# Tuning a minibinder against a Gordonia diphosphokinase

The surface this binder covers is a patch of helices and neighbouring loops, where leucine, alanine and proline lie among charged side chains. It belongs to 2-amino-4-hydroxy-6-hydroxymethyldihydropteridine diphosphokinase from Gordonia.

Target sequence, possibly a single domain of the enzyme: MSASVVVERDPPTAPPAGTRLVVAVGSNAAPSVLRRKLGHLDPAGVLHLTPVRVANITVGHSAHVAARGYVPAAPVHTGHGSLEAVAAWLSPRQTEALDLTEPNYDRRTVNTHDHPLILGEPRLPADGPASPDEFDIYVSRHGVLADPSAGTPLPFGSQAGVFGWLARHLGDPDLHGSAAEVCARLAIADHATRVTGLIRAAGLSRSAWPVNARGVVA

Starting binder, 89 residues long: MKGVKFEIEREDDKKEDFTVIVVSTYYKGELVLVTRYEYHKGEADLLKEYKEPFSKLSAELKEKIVSKAFKLIKKKVKEFWRELDEAAQ

A model of the two together, with the target as the first chain:
């Protein structure tokens, strides 16, 4: 029998000392998902959620098929655009627990010099923490979908669009039909895992985050 | 921790790509906490079940138990991830 979860629902107070801002893309942006994953770590725990806008990050598709048959969103480092997302102020223990629930993603620390960040509503109190110098974001271990011959990753779009794109590049019969039919088909047996393998074998991905200029170019 | 015992179990269903890791914590023979990791086809959850005797423990003992159980399950999950990575190569 699961323990009760307490979640902050009113304008936020300052987050506890020692927390870090973790920007979510995809399912972790939903408060109910974060409550399910994290609420049991501290019976009296409070989740401090805030909307954010982050520069120079866009959204692509992770180069994998999730267990439920869809192709998830994933952040992409760019020199333009912005990401509107939900972020949470998490303790180290909460962050480590969230990491354990994300086998397909790596948590990466990025700086707000390269990725200017605006905290949105609800507003922080005037005497609350300043905007952070860094934040964490989950980057796909699979990379993001990209045509090997194209210069840019496939932009985030509908499941119908991404399944059409995959069908054209892979030729796999499980990818034909309406988006709902394809999702349902990929969600059973080992189809999601098999198609993820086909994406990798066909070279249909690229790194979402290039290595910095100090040592290695992606 | 005097009087505390941790038991670790893991069950795999390779056909379904399903793995469960459980750390059960006992105090003086009574089950007080179950810490559970569930993995299925690339999706994972971490869950805790606080049993009724847990509420009777001191705040200090509660924290030590939760911290140790988390460290144990984290270690097992990392071992499991290494197995996944090796199988994918």
């Amino acid at each position: 029998m699961s323990a009760s979860v307490v979640v902050e629902r009113d304008p936020p107070t300052a987050p506890p000392a020692g927390t870090r801002l973790v920007v979510a893309v995809g399912s972790n942006a939903a408060p109910s998902v974060l409550r399910r994953k994290l609420g049991h770590l501290d019976p009296a725990g409070v989740l401090h959620l805030t909307p954010v806008r982050v520069a120079n990050i866009t959204v692509g598709h992770s180069a994998h098929v999730a267990a439920r048959g869809y192709v998830p969103a994933a952040p992409v480092h760019t020199g333009h655009g912005s990401l509107e997302a939900v972020a949470a102020w998490l303790s180290p223990r909460q962050t480590e627990a969230l990491d354990l629930t994300e086998p397909n993603y790596d948590r990466r620390t990025v700086n707000t010099h390269d990725h200017p960040l605006i905290l949105g509503e609800p507003r922080l109190p005037a005497d609350g923490p300043a905007s952070p110098d860094e934040f964490d974001i989950y980057v796909s271990r699979h990379g993001v979908l990209a045509d090997p011959s194209a210069g840019t990753p496939l932009p985030f779009g509908s499941q119908a669009g991404v399944f059409g794109w995959l069908a054209r590049h892979l030729g796999d019969p499980d990818l034909h039909g309406s988006a709902a039919e394809v999702c349902a088909r990929l969600a059973i047996a080992d189809h999601a895992t098999r198609v993820t393998g086909l994406i990798r074998a066909a070279g249909l991905s690229r790194s979402a985050w290039p290595v910095n200029a100090r040592g290695v170019v992606a | 921790m005097k009087g505390v015992k941790f038991e670790i179990e893991r069950e795999d269903d390779k056909k379904e790509d399903f793995t469960v890791i459980v750390v059960s914590t006992y105090y003086k023979g009574e089950l007080v906490l179950v810490t559970r990791y569930e993995y299925h086809k690339g999706e994972a959850d971490l869950l805790k079940e606080y049993k009724e005797p847990f509420s009777k423990l001191s705040a200090e003992l509660k924290e030590k138990i939760v911290s140790k159980a988390f460290k144990l399950i984290k270690k097992k999950v990392k071992e499991f991830w290494r197995e996944l990575d090796e199988a994918a190569q």

The binder meets the target mainly through its third and fourth strands, the loop between them, and its first helix. Each trial makes one or more swaps in the baseline, the best design so far. All structures and outcomes here come from computation, not measurement.

## 1. V77A

The interaction made by the V77A variant is predicted to lose strength against the baseline. Binder V77, on the first helix, rests against target L100. With alanine there, the binder has no reliable placement, so its new contacts cannot be read. The shorter side chain probably leaves a gap beside the leucine. Valine stays.

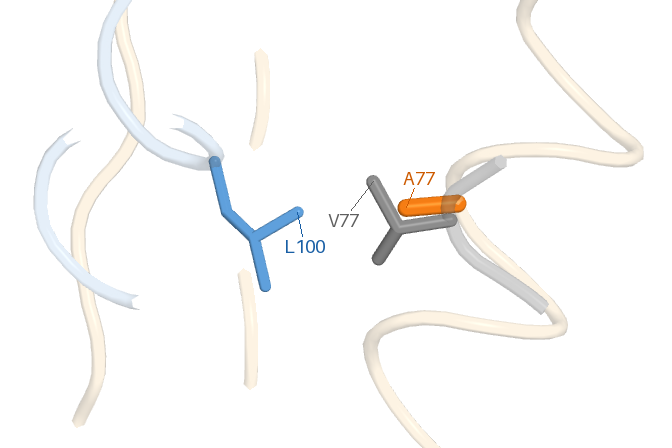
V77A beside target L100, with the variant laid onto the earlier pose, the old side chain in gray, the new in orange and the target in blue. Only one of the repeated predictions is pictured each time, with dashes for its possible hydrogen bonds; the text follows the consensus of the predictions, so the two can differ.

## 2. E43A

The E43A variant, set against the baseline, is predicted to be a weaker binder. On the fourth strand, binder E43 lies against target A67 and forms a salt bridge with target R68. Alanine has neither the reach nor the charge of glutamate, and either loss could explain why the modelled complex becomes uncertain. The swap is dropped.

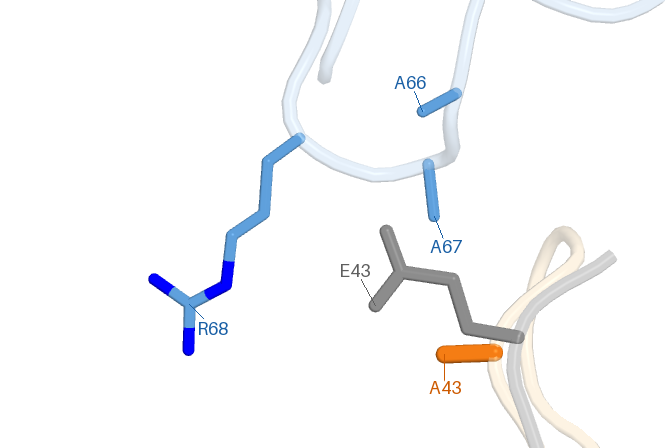
E43A with target A66, A67 and R68.

## 3. E38Q

Checked in silico, E38Q looks like a downgrade. Binder E38 sits on the third strand without any consistent contact with the target. Glutamine keeps roughly the same shape and removes the charge, yet the variant cannot be placed with confidence. The contacts do not explain this result, and E38 stays.

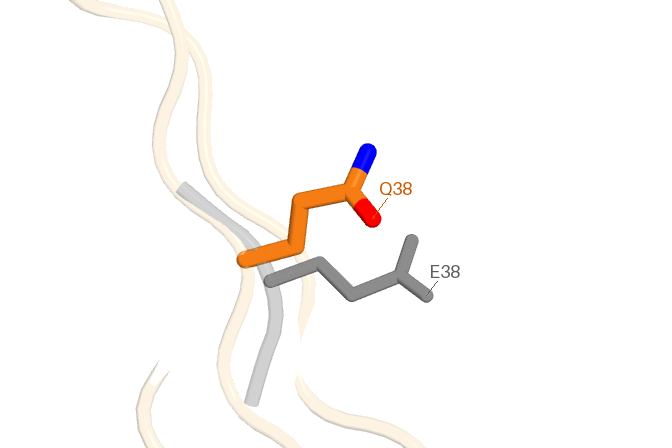
E38Q, with no target residue near enough to be drawn.

## 4. E43M and F70R

The predicted effect of E43M with F70R on binding, judged against the baseline, is a reduction. Methionine cannot reproduce the salt bridge from binder E43 to target R68. On the first helix, binder F70 covers target E96, A97 and L100, and arginine would bring a charge to that largely nonpolar contact. No dependable pose emerges, and either swap could be responsible. Neither is kept.

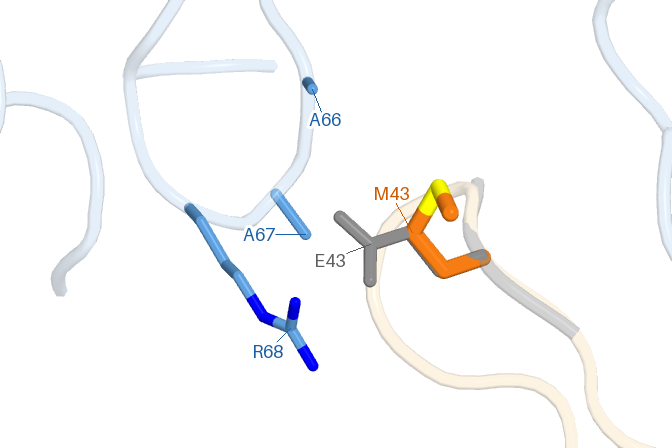
E43M with target A66, A67 and R68, the variant laid onto the earlier pose.

## 5. L47W and V66I

With L47W and V66I, the modelled interaction gains strength over the baseline. Binder L47, on the fourth strand, only grazes target R36 and H40, whereas tryptophan settles against H40, offering the histidine a broad aromatic surface. On the first helix, binder V66 brushes target L41 and R93, and isoleucine brushes only R93.

Elsewhere, binder K74 gains contact with target L100, while binder Y37 loses its hydrogen bond to that leucine's backbone and binder W81 leaves target D99. The gain cannot be assigned to either swap alone. Both enter the baseline.

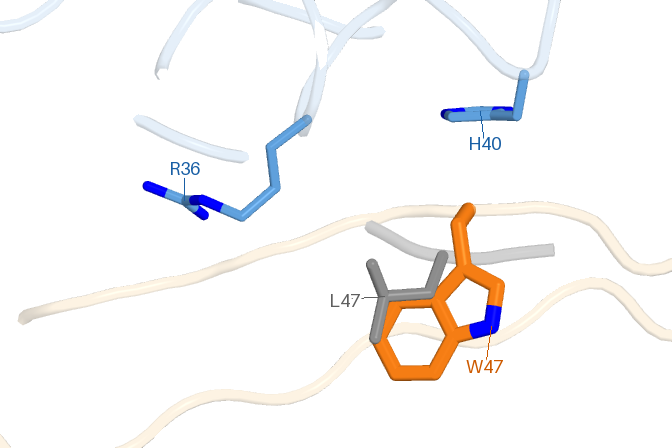
L47W with target R36 and H40.

## 6. K41N

Set against the new baseline, the K41N variant is expected to bind more weakly. Binder K41, in the loop between the third and fourth strands, leans on target A67. Asparagine is shorter and lacks lysine's run of nonpolar carbons, so it may not reach, though the variant's position is too uncertain to tell. Lysine stays.

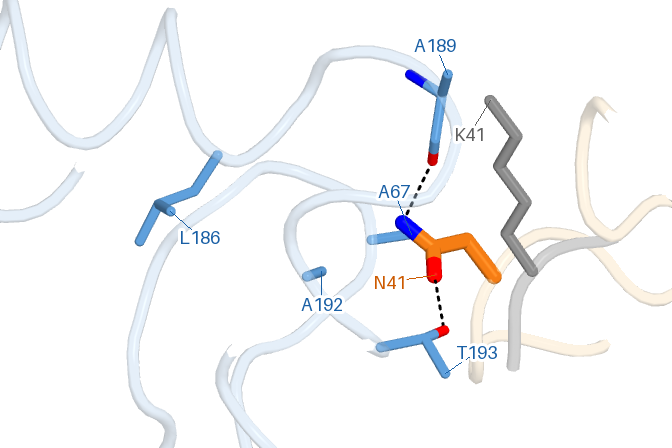
K41N with target A67, L186, A189, A192 and T193.

## 7. K48R and Y50F

In silico, K48R with Y50F looks like a step down. Both positions lie on the fourth strand. Binder K48 hydrogen-bonds through its backbone to target H40 and touches target L41, while binder Y50 only skims those residues in this baseline.

The variant finds no convincing arrangement on the target. Arginine's bulkier charged tip may fit poorly, or the loss of tyrosine's hydroxyl may matter, but the trial cannot separate them. Both swaps are dropped.

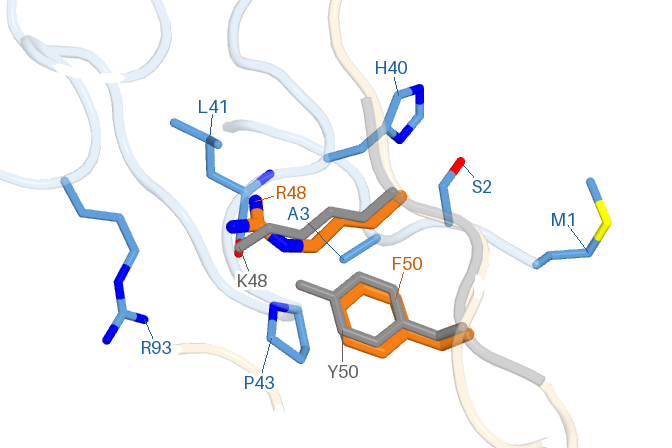
K48R and Y50F with nearby target residues, including H40, L41, P43 and R93.

## 8. K48S

The computed effect of K48S on binding is a large improvement over the baseline. Serine gives up lysine's contact with target L41, but keeps the backbone hydrogen bond to target H40, adds a further hydrogen bond to it and nestles against it. Binder Y37 regains its bond to the backbone of target L100, binder Y50 meets target P43, and binder F70 reaches target R93.

A small polar side chain seems to suit the histidine better than a long positive one, perhaps letting the whole interface seat more closely. K48S is carried forward.

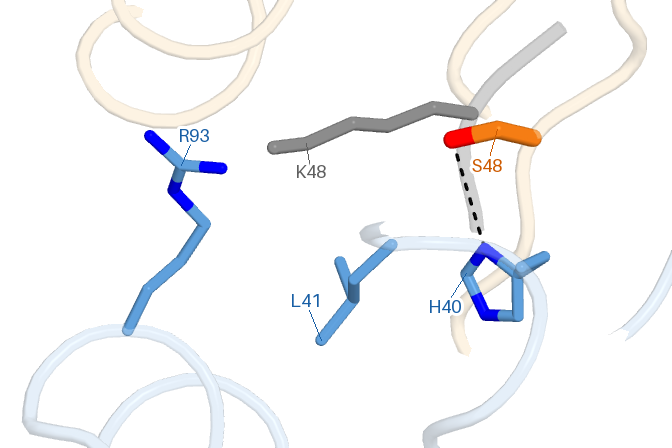
K48S with target H40, L41 and R93.

## 9. D17G and W47M

The interaction made by the variant with D17G and W47M is predicted to keep about the strength of the baseline. Binder position 17, on the second strand, makes no lasting target contact as either aspartate or glycine. At binder position 47, tryptophan's packing against target H40 dwindles to a light touch from methionine. This suggests the large ring is dispensable, at least with binder S48 present. The baseline is unchanged.

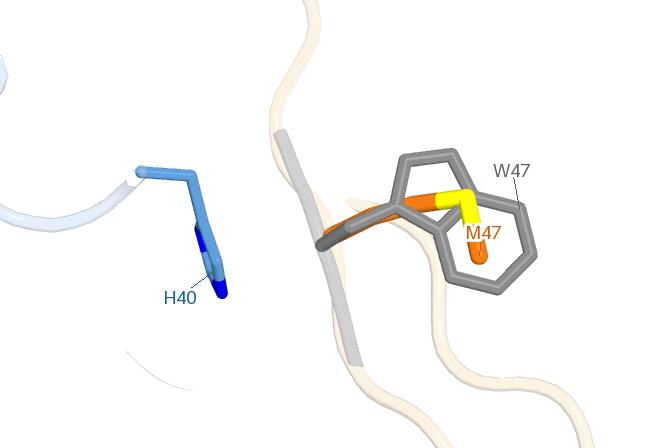
W47M with target H40.

## 10. A44K

The A44K variant is predicted to be a far weaker binder than the baseline. Binder A44, on the fourth strand, tucks against target T101 and P103. A space that suits a methyl group probably cannot take a long, charged lysine, and the variant has no trustworthy pose. Alanine stays.

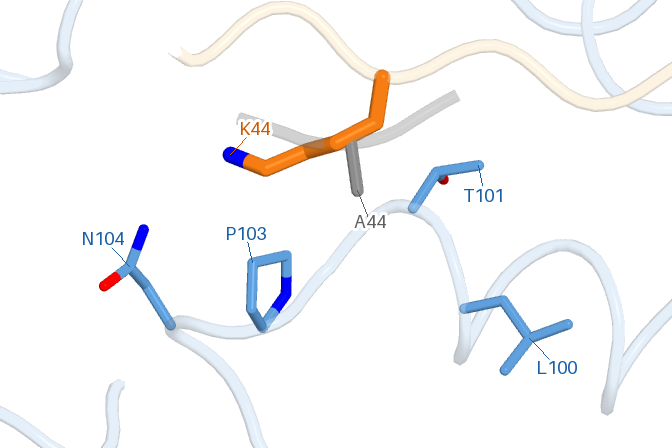
A44K with target L100, T101, P103 and N104.

## 11. F70W

Checked computationally, F70W looks like a major downgrade. Binder F70 lies across target R93, E96, A97 and L100. Tryptophan keeps all of these and adds target L41, while a salt bridge between binder D85 and target R141 disappears.

Touching more of the target is not necessarily fitting it better. The larger ring may shift the binder's helix enough to disturb distant contacts. Phenylalanine stays.

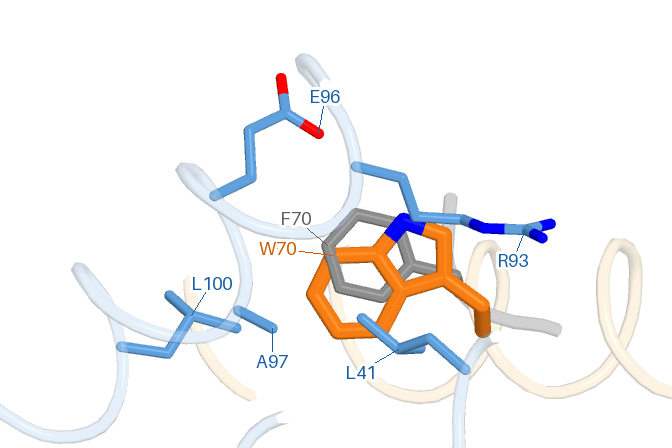
F70W with target L41, R93, E96, A97 and L100.

## 12. E43D and A44T

Judged against the baseline, E43D with A44T reduces predicted binding. Binder position 43 trades packing against target A67 for a salt bridge with target R68. Threonine at binder position 44 still touches target P103, and hydrogen-bonds to the backbone of target T101, which alanine simply rested against.

The neighbouring strand fares less well: binder Y37 loses both its hydrogen bond and its packing with target L100, and binder Y39 leaves target P103. The new polar contacts may come at the price of displacing those tyrosines. Neither swap is kept.

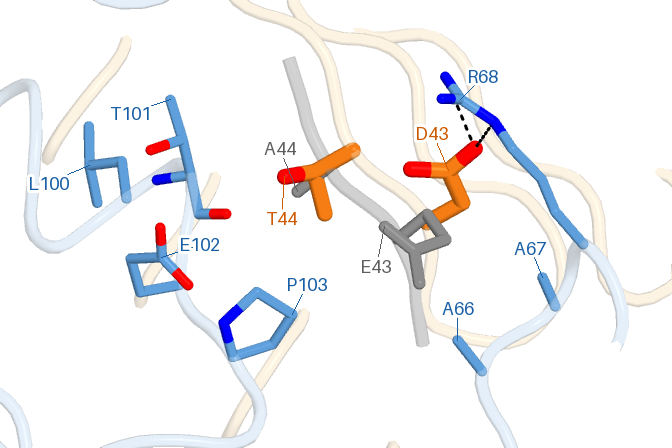
E43D and A44T with nearby target residues, including A67, R68, T101 and P103.

## 13. H40L and Y50S

With H40L and Y50S in the binder, the modelled interaction gains strength over the baseline. The binder's own H40, on the third strand, only grazes target A67, as does the leucine replacing it. Binder Y50 lies against target H40 and P43 and hydrogen-bonds to that histidine's backbone, whereas serine merely brushes target M1.

The surrounding contacts rearrange. Binder I66 now packs against target L41 and P43, and binder F70 also reaches L41. Meanwhile, target H40 loses its packing with binder W47 and its bond to the backbone of binder S48. Removing the tyrosine may let the helix close onto this nonpolar patch, although neither swap is tested alone. Both join the baseline.

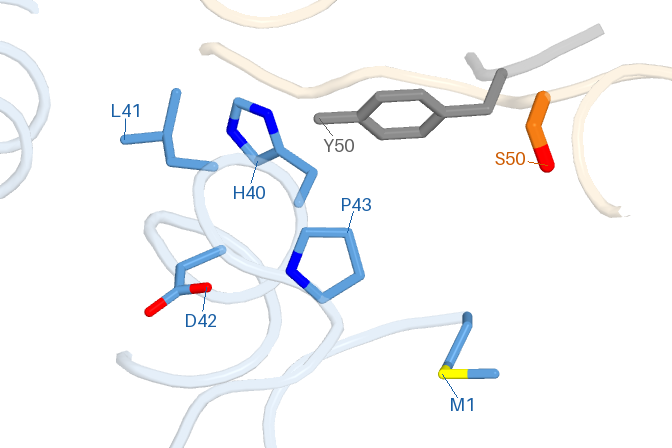
Y50S with target M1, H40, L41, D42 and P43.

## 14. K56E and I66V

Set against the baseline, the variant with K56E and I66V is a weaker binder in the prediction. Binder position 56, in a loop, has no persistent target contact with either charge. Valine at binder position 66 still touches target L41 but loses target P43, and binder S48 loses its hydrogen bond to target H40.

New contacts, from binder L46 to target H40 and from binder S50 and F54 to target M1, apparently do not compensate. Isoleucine's extra carbon may matter, though the charge reversal could also contribute. Both swaps are dropped.

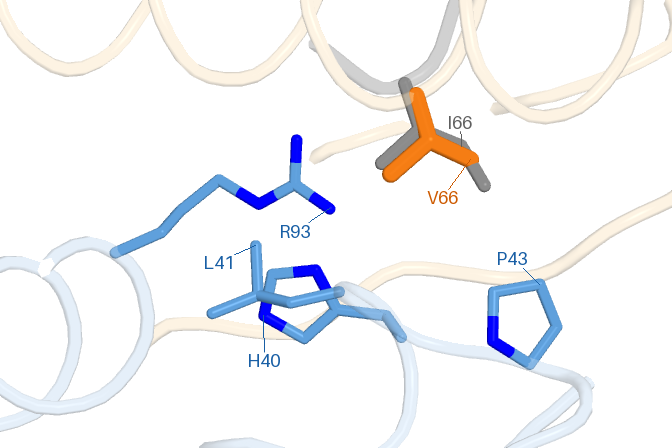
I66V with target H40, L41, P43 and R93.

## 15. I66L and F70Y

In silico, I66L with F70Y looks like a steep downgrade. Binder I66 and F70 sit a helical turn apart and share target L41, with I66 extending to target P43 and F70 to the target helix around A97. Leucine moves a branch point and tyrosine adds a hydroxyl, and together they leave the binder without a credible placement. This patch may demand a precise shape, or resist burying a polar group. The baseline stands.

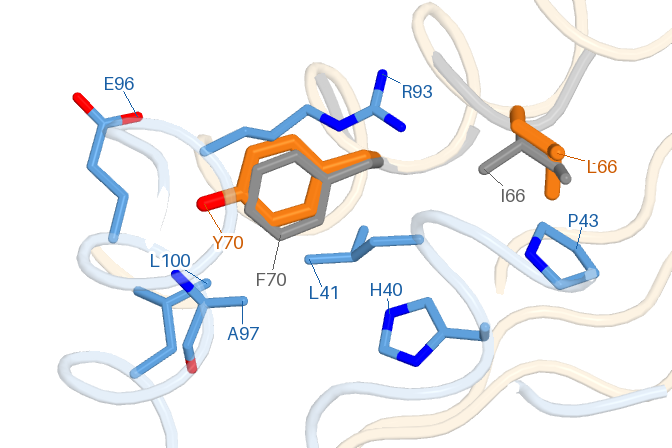
I66L and F70Y with nearby target residues, including L41, P43, A97 and L100.

## 16. L33S and S55K

The predicted effect of L33S with S55K, judged against the baseline, is about neutral. Binder position 33, on the third strand, has no regular target contact before or after. At binder loop position 55, serine makes no stable contact and lysine just reaches target M1. So little change at the interface is consistent with the outcome, and neither swap is kept.

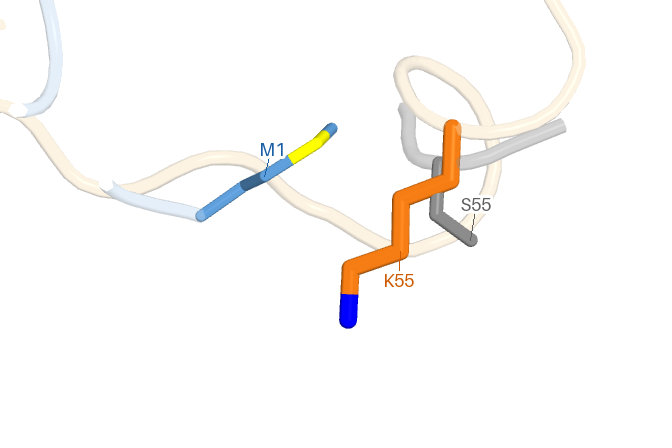
S55K with target M1.

## What this target wants

The best design comes from trial 13 and carries H40L, L47W, K48S, Y50S and V66I. Its interface is confidently modelled, and it is predicted to bind far better than the start.

Final sequence: MKGVKFEIEREDDKKEDFTVIVVSTYYKGELVLVTRYEYLKGEADLWSESKEPFSKLSAELKEKIISKAFKLIKKKVKEFWRELDEAAQ

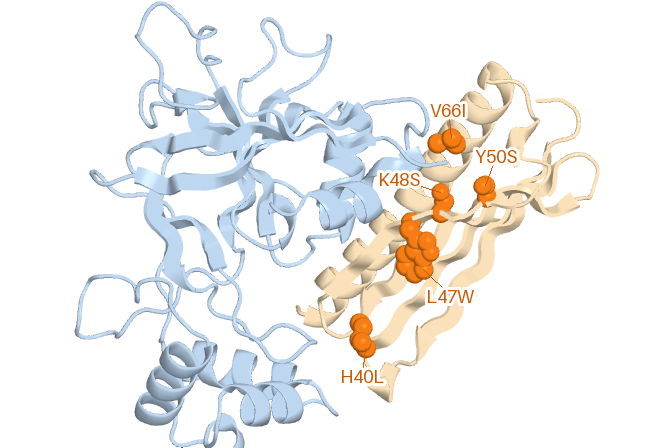
The final complex, with the target in pale blue, the binder in pale orange and side chains that differ from the start as orange spheres.

On the binder's first helix, the predictions favor closely fitted nonpolar side chains: I66 against target L41 and P43, F70 across target L41, A97 and L100, and V77 and W81 around target L100. Salt bridges flank them, from binder E63 to target R93 and from binder K74 to target E96.

On the strands, they favor small residues at binder positions 44 and 48: alanine against target T101 and P103, and serine hydrogen-bonding to target H40. They also favor keeping the long, charged binder residues K41 and E43. Binder Y37, Y39 and L46 cover the target around L100 and P103, and binder D45 pairs with target R36, though no trial varies these.

The predictions argue against shrinking binder V77 or E43, neutralizing E38, and especially placing lysine at 44 or tryptophan at 70. Every variant that replaces F70 fares worse, although only tryptophan is tried alone. Overall, they favor a close fit over added bulk.